# Side-chain replacements in a nanobody directed at an Arenibacter YdhG-like protein

A tyrosine on a β-strand, flanked by both nonpolar and positively charged side chains, distinguished the site addressed on the target, a YdhG-like domain-containing protein from Arenibacter. All structures and binding outcomes described here were computed, and none was measured.

Target sequence: MELAGIQSGLQAILKAHVPPLRIRMHDASVMEFCGAKAALKGEGSAGGYYFASIVPKSKEVRLYFFPMDTHGQEFQRISASLRNCLKGKSCFRFKKWDAKLEKDIKAMVGKGVKLYQKANLI

Starting nanobody (VHH) sequence: QVQLVESGGGLVQAGDSLRLACAASGITFSKKFMGWFRQAPGKEREYIARIDRSGTYTYYADSVKGRYTISRDNAKNTAYLQMNSLKPEDTANYYCAAALLSYIKDSDDDDDYWGQGTQVTVSS

The predicted pose of the binder on its target:
Amino acid sequence: MELAGIQSGLQAILKAHVPPLRIRMHDASVMEFCGAKAALKGEGSAGGYYFASIVPKSKEVRLYFFPMDTHGQEFQRISASLRNCLKGKSCFRFKKWDAKLEKDIKAMVGKGVKLYQKANLI
Amino acid sequence: QVQLVESGGGLVQAGDSLRLACAASGITFSKKFMGWFRQAPGKEREYIARIDRSGTYTYYADSVKGRYTISRDNAKNTAYLQMNSLKPEDTANYYCAAALLSYIKDSDDDDDYWGQGTQVTVSS
């Protein structure tokens, strides 16, 4: 399935950052990533600071990417194709997948990890 | 049809306790994070409490920490907010929310649901 390929691609991108992330929960509806260490401040979630969630839907796959919310000004220069997938503060919605989009997502996720490490959140 | 119905609000005196309930229907309650928000007149909505799917992990805003307790009963599809040592500044409309994610957003998302609210008024 084309959507299953998008889901698998997103999962691989985020799993490459375990550690310093960990998978907090995984079922048919969601795979959620947080910091491997205990939350140190702010809006820390259960057992670790929230980072991202992958949520498959019937017609799209969603990536909720919390660094876009907390550090939005650091992401003003993401590609137009990636920004066009963004709805609201932090939810990217993907209906297609290609090598350019994958590369752009990899760069964005990697930046988010570095920002959260610098801020001592993960 | 998804419904979250808050109850238990009302008029109380400073120092009193209240217990709010949020009864859910039309969702798989055990797979949702539950949260409580409040909004006082003229102020932004404040995220005050969250509980994970199993009830193991909770979050509280500093403004209510130590006075409020969130809980859930998955068999009854209901979340609760026990509010103790109430102060006039706790006066607000209280909303429950259900979310797929551990981060409950203040936005319209088809995975997140909101109740209509229940008014709590604390007189001095």

Each chain was numbered sequentially, without an antibody numbering scheme. The tyrosine, target Tyr64, initially met Leu101, Lys105 and Asp109 of the binder's third complementarity-determining region (CDR3). Binder Asp109, Asp110 and Asp111 paired with target Arg62, while CDR1 and CDR2 lay against target Met25. Each variant was built from the best design so far, termed the baseline, and compared with it.

## Phe33Tyr/Leu101Val

With Phe33Tyr/Leu101Val, the binder was predicted to grip the target better. In CDR1, Phe33 had rested on target Met25, whereas Tyr33, with its added hydroxyl, hydrogen-bonded to target Glu32. In CDR3, the shorter Val101 still touched target Tyr64 and also met Ser53. Binder Ser102 lost hydrogen bonds to target Arg24 and Glu32 but gained contact with Tyr50. Both replacements were carried forward, their separate contributions unknown.

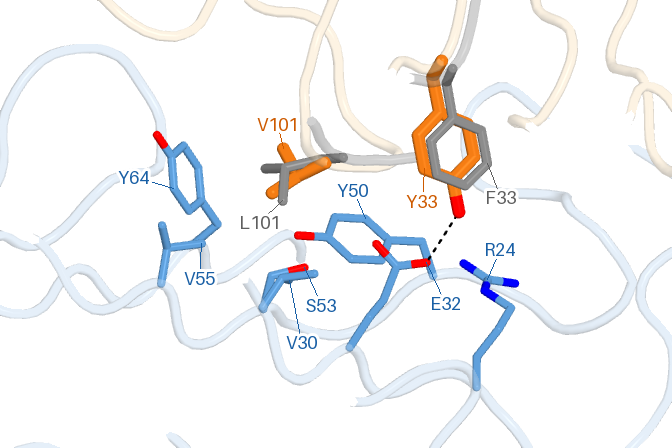
Leu101Val and Phe33Tyr are shown with old side chains in gray, new ones in orange, and target residues, including Glu32, Ser53 and Tyr64, in blue. Throughout, dashed lines are the polar contacts of just the one model drawn; the text follows the consensus of the predictions, so the two can differ.

## Val101Leu/Asp110Gly

The predicted effect of Val101Leu/Asp110Gly was much weaker binding. In the baseline, Val101 lay against target Ser53 and Tyr64, and Asp110 formed a salt bridge with target Arg62. Glycine removed that charge and may have loosened CDR3, but the variant could not be placed reliably on the target, so the cause remained uncertain.

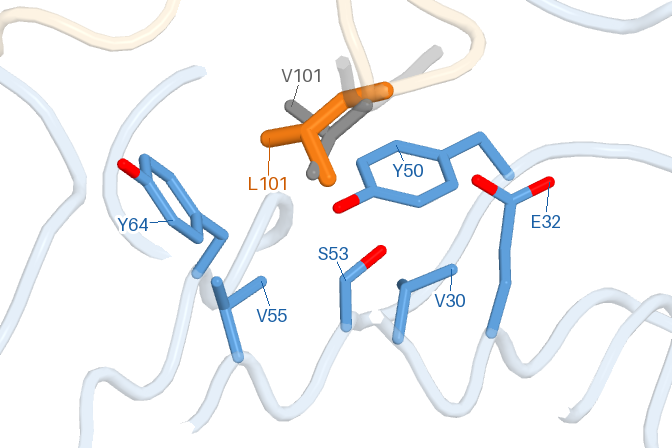
Val101Leu is shown among target residues including Ser53, Val55 and Tyr64.

## Tyr59Lys/Asp110Val

In the calculations, Tyr59Lys/Asp110Val looked like a step backward. It removed a CDR2 ring that had rested on target Gly42 and Glu43, along with the carboxylate facing target Arg62. Lysine might in principle have paired with target Glu43, but no dependable model of the complex emerged to test that possibility.

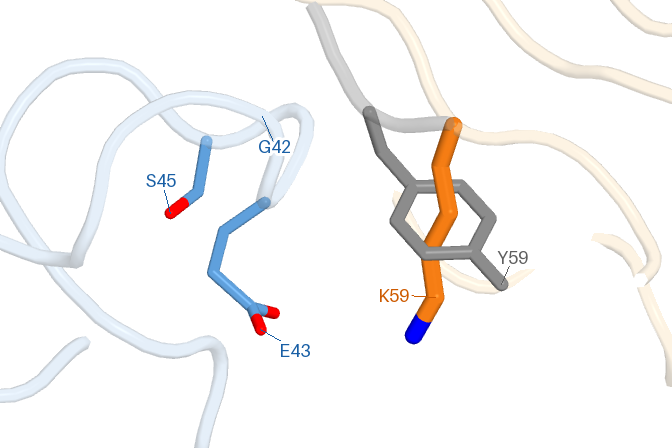
Tyr59Lys is shown beside target Gly42, Glu43 and Ser45.

## Thr56Ser/Val101Leu

Computed binding strength for Thr56Ser/Val101Leu was lower than for the baseline. Position 56 in CDR2 made no persistent target contact with either side chain. Leu101 kept target Tyr64 but lost Ser53, and neighbouring binder Ser102 and Tyr103 lost their packing against target Tyr50 and Asp69, respectively. This suggested that valine seated the loop better, although an indirect effect of Ser56 could not be excluded.

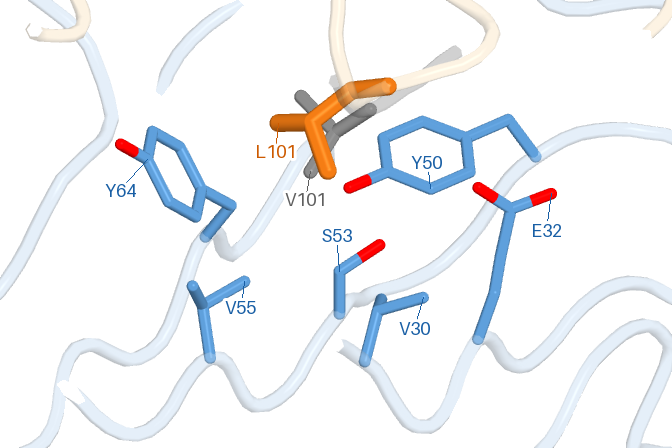
Val101Leu is shown near target Tyr50, Ser53 and Tyr64.

## Tyr57Met/Asp109Glu

Judged against the baseline, the modelled hold of Tyr57Met/Asp109Glu was looser. Tyr57 in CDR2 had covered target Ala46 and Gly47, while Asp109 had paired with target Arg62 and Arg93 and hydrogen-bonded to Tyr64. Charge was preserved, so the lost ring or the longer acid may have fitted poorly, but the new contacts could not be established.

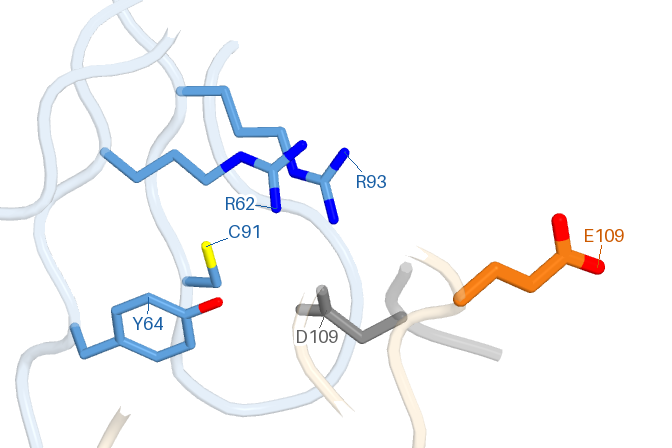
Asp109Glu is shown with target Arg62, Tyr64 and Arg93.

## Tyr59Phe/Asp111Tyr

With Tyr59Phe/Asp111Tyr, the binder was expected to grip the target far worse. Position 59, previously against target Gly42 and Glu43, lost only a hydroxyl. Position 111 exchanged an acid that bridged target Lys57 and Arg62 for a bulky neutral ring. The latter seemed the more disruptive replacement, though no trustworthy binding geometry was obtained.

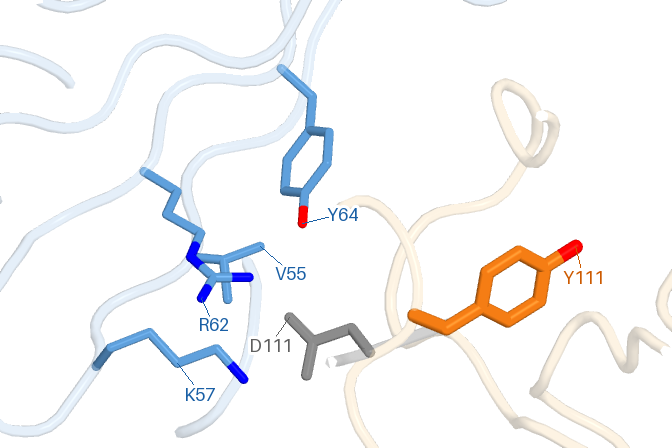
Asp111Tyr is shown near target Lys57, Arg62 and Tyr64.

## Ser102Phe/Asp108Asn

The computed effect of Ser102Phe/Asp108Asn was stronger binding. Phe102 in CDR3 retained serine's backbone hydrogen bond to target Glu32 and its contact with Tyr50, where an aromatic ring plausibly buried more surface. Asp108 had lacked a stable partner, and Asn108 only grazed target Arg93. Binder Leu100 also gained contact with target Ser29. Both replacements entered the baseline.

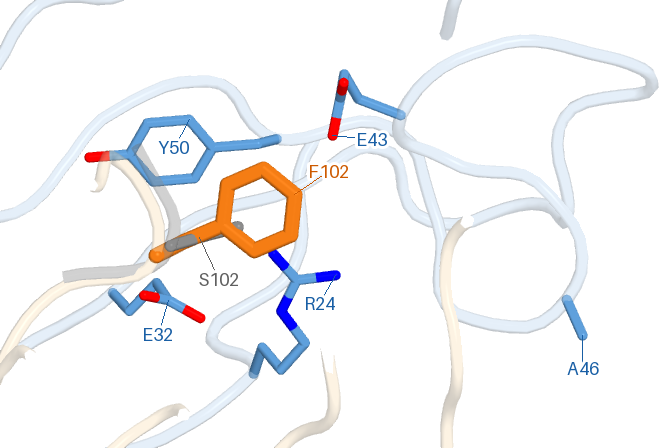
Ser102Phe is shown among target residues including Glu32, Ala46 and Tyr50.

## Tyr33His/Phe102Tyr

As modelled, Tyr33His/Phe102Tyr appeared to be a setback. His33 preserved the hydrogen bond to target Glu32 but packed against Met25 instead. Tyr102 only brushed target Arg24, Glu32 and Tyr50, giving up the close contacts of phenylalanine, and the binder shifted on the target. The extra hydroxyl may have been hard to accommodate, although either replacement could have caused the shift.

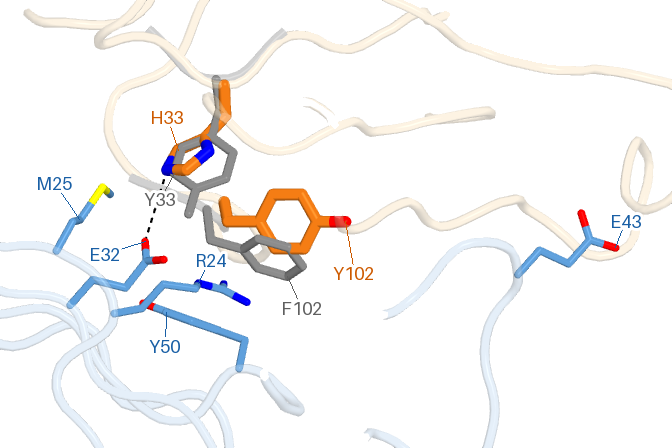
Phe102Tyr and Tyr33His are shown with target Arg24, Met25, Glu32 and Tyr50.

## Tyr33Pro/Arg50Gln

Predicted binding strength for Tyr33Pro/Arg50Gln fell far below that of the baseline. Proline could not reproduce the hydrogen bond from Tyr33 to target Glu32 and may have distorted the backbone. Binder Arg50, in CDR2, had no consistent target contact in this baseline. The variant's position on the target was too uncertain to interpret.

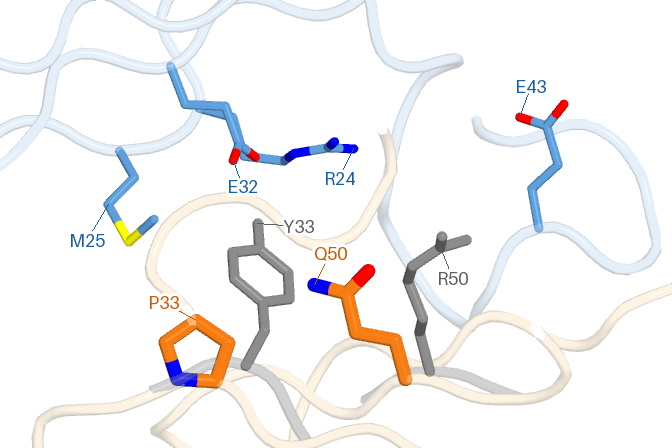
Tyr33Pro and Arg50Gln are shown near target Arg24, Met25, Glu32 and Glu43.

## Arg53Met/Tyr103Leu

Relative to the baseline, Arg53Met/Tyr103Leu had a looser predicted hold. Met53 in CDR2 stayed against target Met25 but lost arginine's salt bridge to Asp27, which paired with binder Lys31 as the binder shifted. Leu103 in CDR3 still packed among target Tyr50 and Phe66 and reached Tyr64, but lacked tyrosine's hydrogen bond to Asp69. Nonpolar packing apparently did not make up for the polar groups removed.

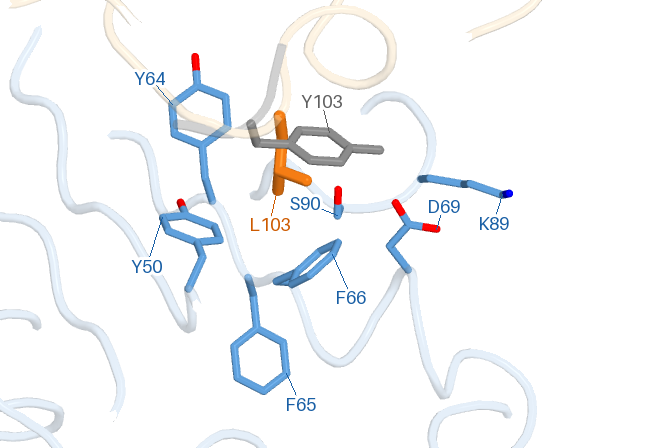
Tyr103Leu is shown with target Tyr50, Tyr64, Phe66 and Asp69.

## Lys105Arg/Asp109Asn

With Lys105Arg/Asp109Asn, the binder was predicted to grip the target far better. Lys105 had paired with target Asp69, whereas Arg105 bridged both Asp69 and Glu43, a role suited to its broad guanidinium group. Asn109 gave up aspartate's bonds to target Arg62 and Tyr64. Elsewhere, binder Arg50 gained hydrogen bonds to the target backbone at Glu43 and Ser45, and binder Lys31 took over target Asp27 from binder Arg53. Closer engagement of the target's Glu43 loop probably explained the gain, though neither replacement was tested alone. Both were retained.

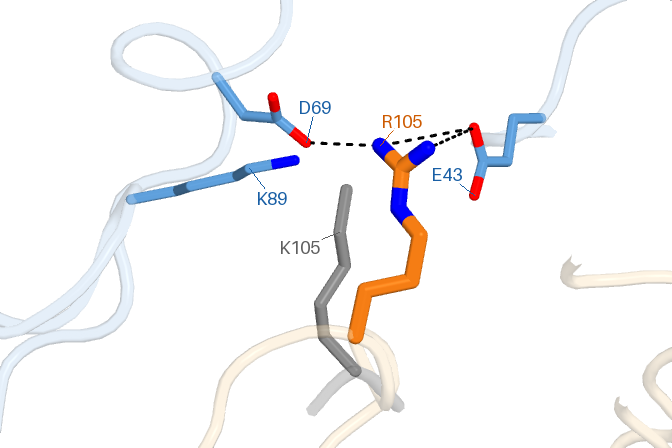
Lys105Arg is shown near target Glu43, Asp69 and Lys89.

## Phe102Tyr/Asp106His

The expected effect of Phe102Tyr/Asp106His was much weaker binding. In this baseline, Phe102 lay against target Gly44, Ala46 and Tyr50, of which Tyr102 kept only Tyr50. His106 preserved a hydrogen bond to target Ser90 but traded the bond to the Lys89 backbone for packing. Binder Arg50 and Arg105 also lost their bonds to the target's Glu43 loop, which plausibly accounted for much of the decline.

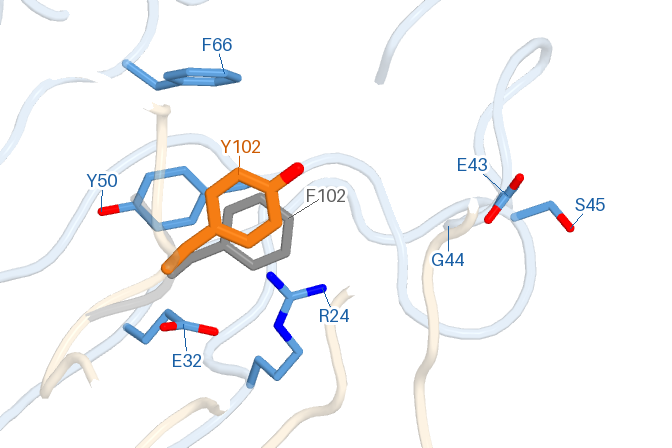
Phe102Tyr is shown beside target Glu43, Gly44, Ser45 and Tyr50.

## Tyr59Leu/Phe102Tyr

In the predictions, Tyr59Leu/Phe102Tyr looked like a large step backward. Leu59 maintained contact with target Glu43, and Tyr102 hydrogen-bonded to that residue but left target Gly44 and Ala46. Binder Arg50 exchanged its bonds to the target backbone for a salt bridge with Glu43, while binder Arg105 lost its own bridge to it. The recurring disturbance implicated the hydroxyl at position 102 and suggested that a new hydrogen bond can come at the cost of a better arrangement.

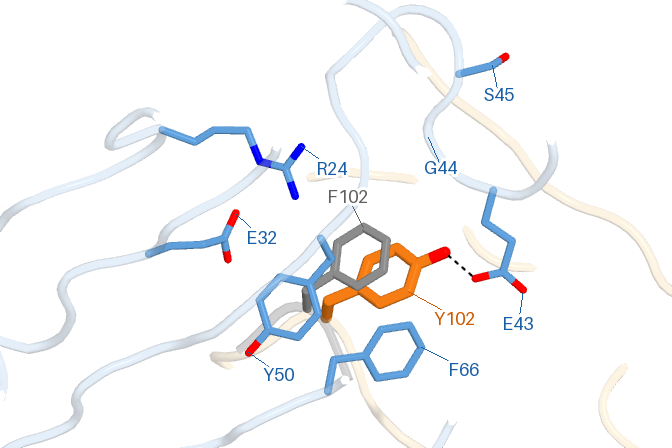
Phe102Tyr is shown among target residues including Glu32, Glu43, Gly44 and Tyr50.

## Tyr57Phe/Asp110Asn

Modelled binding strength for Tyr57Phe/Asp110Asn was far lower than for the baseline. Phe57 covered target Ala46 and Gly47 as tyrosine had done. Asn110 lost the salt bridge to target Arg62 and made only glancing contact with it and Arg93. The lost charge was the visible difference, but the contacts did not establish which replacement caused so large a decline.

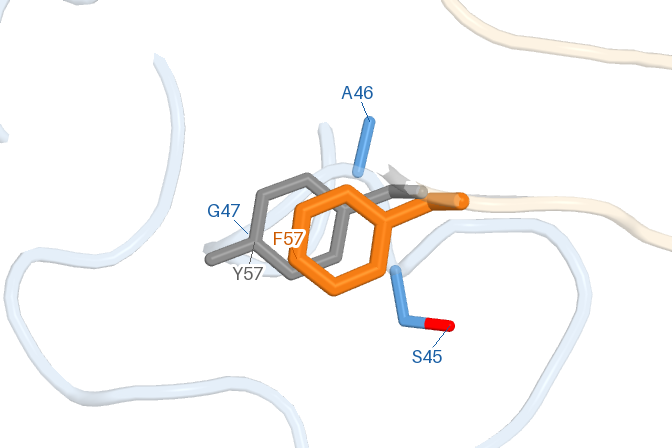
Tyr57Phe is shown with target Ser45, Ala46 and Gly47.

## Tyr57His/Arg105Ser

Judged against the baseline, the computed hold of Tyr57His/Arg105Ser was much looser. The smaller His57 scarcely reached target Ala46 and Gly47, and the short, neutral Ser105 lost the salt bridges to target Glu43 and Asp69. Binder Arg50 no longer bonded to the target backbone, nor binder Arg53 to target Glu32. Together, the replacements appeared to release the target loop from both CDR2 and CDR3.

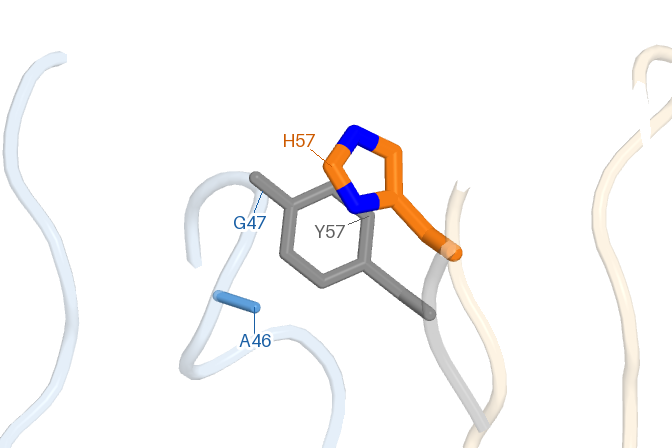
Tyr57His is shown beside target Ala46 and Gly47.

## Asp106Thr/Asp110Tyr

With Asp106Thr/Asp110Tyr, the binder was predicted to grip the target about as well as before, and the baseline was kept. Thr106 lost the hydrogen bonds to target Lys89 and Ser90, while Tyr110 replaced the salt bridge to target Arg62 with marginal contact. The contacts did not explain this tolerance. It implied that neither aspartate was indispensable and cautioned against blaming earlier declines solely on lost charge at position 110.

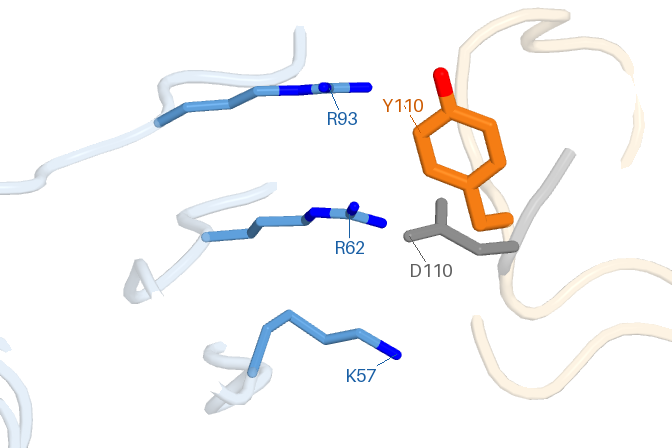
Asp110Tyr is shown near target Lys57, Arg62 and Arg93.

## Phe102Gly/Asp106Tyr

The modelled effect of Phe102Gly/Asp106Tyr was weaker binding. Gly102 made a backbone hydrogen bond to target Glu32 but had no ring to set against Gly44, Ala46 and Tyr50. Tyr106 lost the bonds to target Lys89 and Ser90, and binder Tyr103 lost its bond to target Asp69. Because the preceding variant had tolerated the same loss at position 106, the missing phenylalanine seemed the likelier cause.

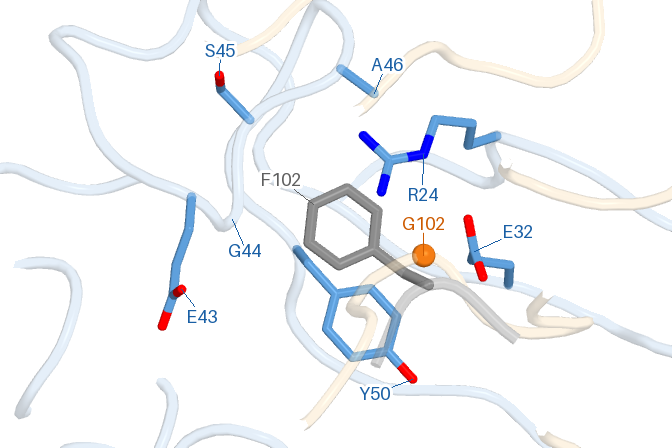
Phe102Gly is shown with target Glu32, Gly44, Ala46 and Tyr50.

## Ala99Ser/Ser107Pro/Asp112Asn

In the calculations, Ala99Ser/Ser107Pro/Asp112Asn looked like an improvement. None of these CDR3 positions consistently touched the target before or after replacement. However, binder Tyr103 gained packing against target Tyr64 and Ser90, and binder Asp110 switched from target Arg62 to Arg93. The effect was presumably indirect, perhaps through proline restricting the loop, and could not be assigned to one replacement. All three were kept.

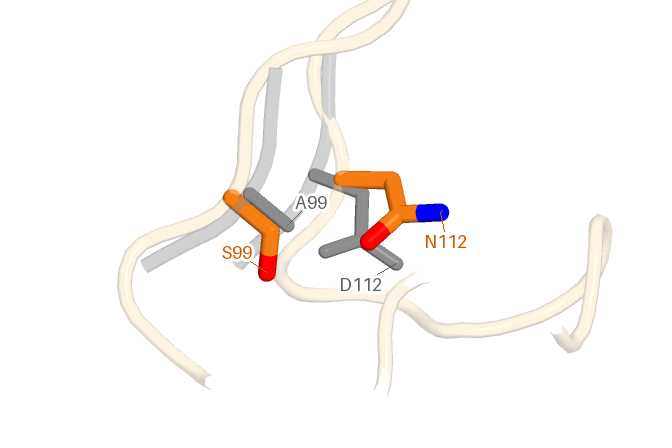
Ala99Ser and Asp112Asn are shown, with no target residue close enough to be drawn.

## Final design

The best design combined Phe33Tyr/Ala99Ser/Leu101Val/Ser102Phe/Lys105Arg/Ser107Pro/Asp108Asn/Asp109Asn/Asp112Asn. It was predicted to bind far better than the starting nanobody, and its interface was modelled with confidence. In this complex, binder Asn109 hydrogen-bonded to target Tyr64, a contact it had lacked when first introduced.

Final nanobody sequence: QVQLVESGGGLVQAGDSLRLACAASGITFSKKYMGWFRQAPGKEREYIARIDRSGTYTYYADSVKGRYTISRDNAKNTAYLQMNSLKPEDTANYYCAASLVFYIRDPNNDDNYWGQGTQVTVSS

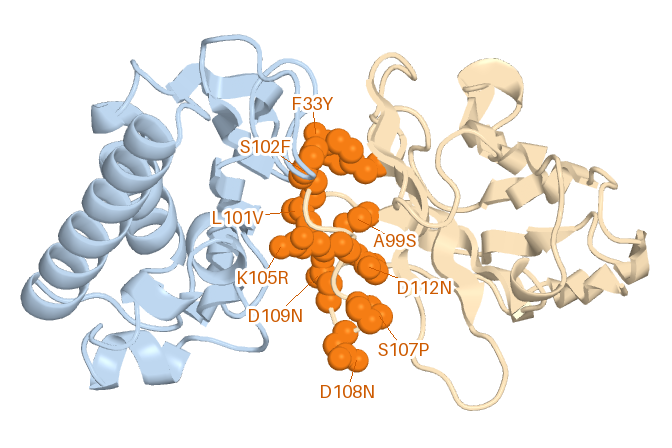
The final complex is shown with the target in pale blue, the binder in pale orange, and side chains that differ from the start as orange spheres.

## What the predictions favored

The predictions favored a binder that engaged both the target's strands and its loop from Glu43 to Gly47. Against the loop, the preferred binder residues were Arg105, spanning target Glu43 and Asp69; Arg50, donating hydrogen bonds to the backbone; and the aromatic Tyr57 and Phe102, lying over small glycine and alanine residues.

Across the strands and adjoining helix, they favored a hydrogen-bonding tyrosine at binder position 33 for target Glu32, a compact valine at 101 for target Ser53 and Tyr64, and a tyrosine at 103 for target Phe66 and Asp69. Complementary charges completed the interface, with binder Asp111 facing target Lys57 and Arg62, and binder Lys31 and Arg53 facing target Asp27 and Glu32. An acid was not essential at binder position 106, 109 or 110.

The predictions argued most consistently against tyrosine at binder position 102, leucine at 101, and replacement of binder Tyr57 or Tyr59. Variants with proline at 33, glycine at 102, serine at 105 or tyrosine at 111 also fared poorly. Because every replacement was tested in combination, these preferences remained inferences, strongest where the same pattern recurred with different partners.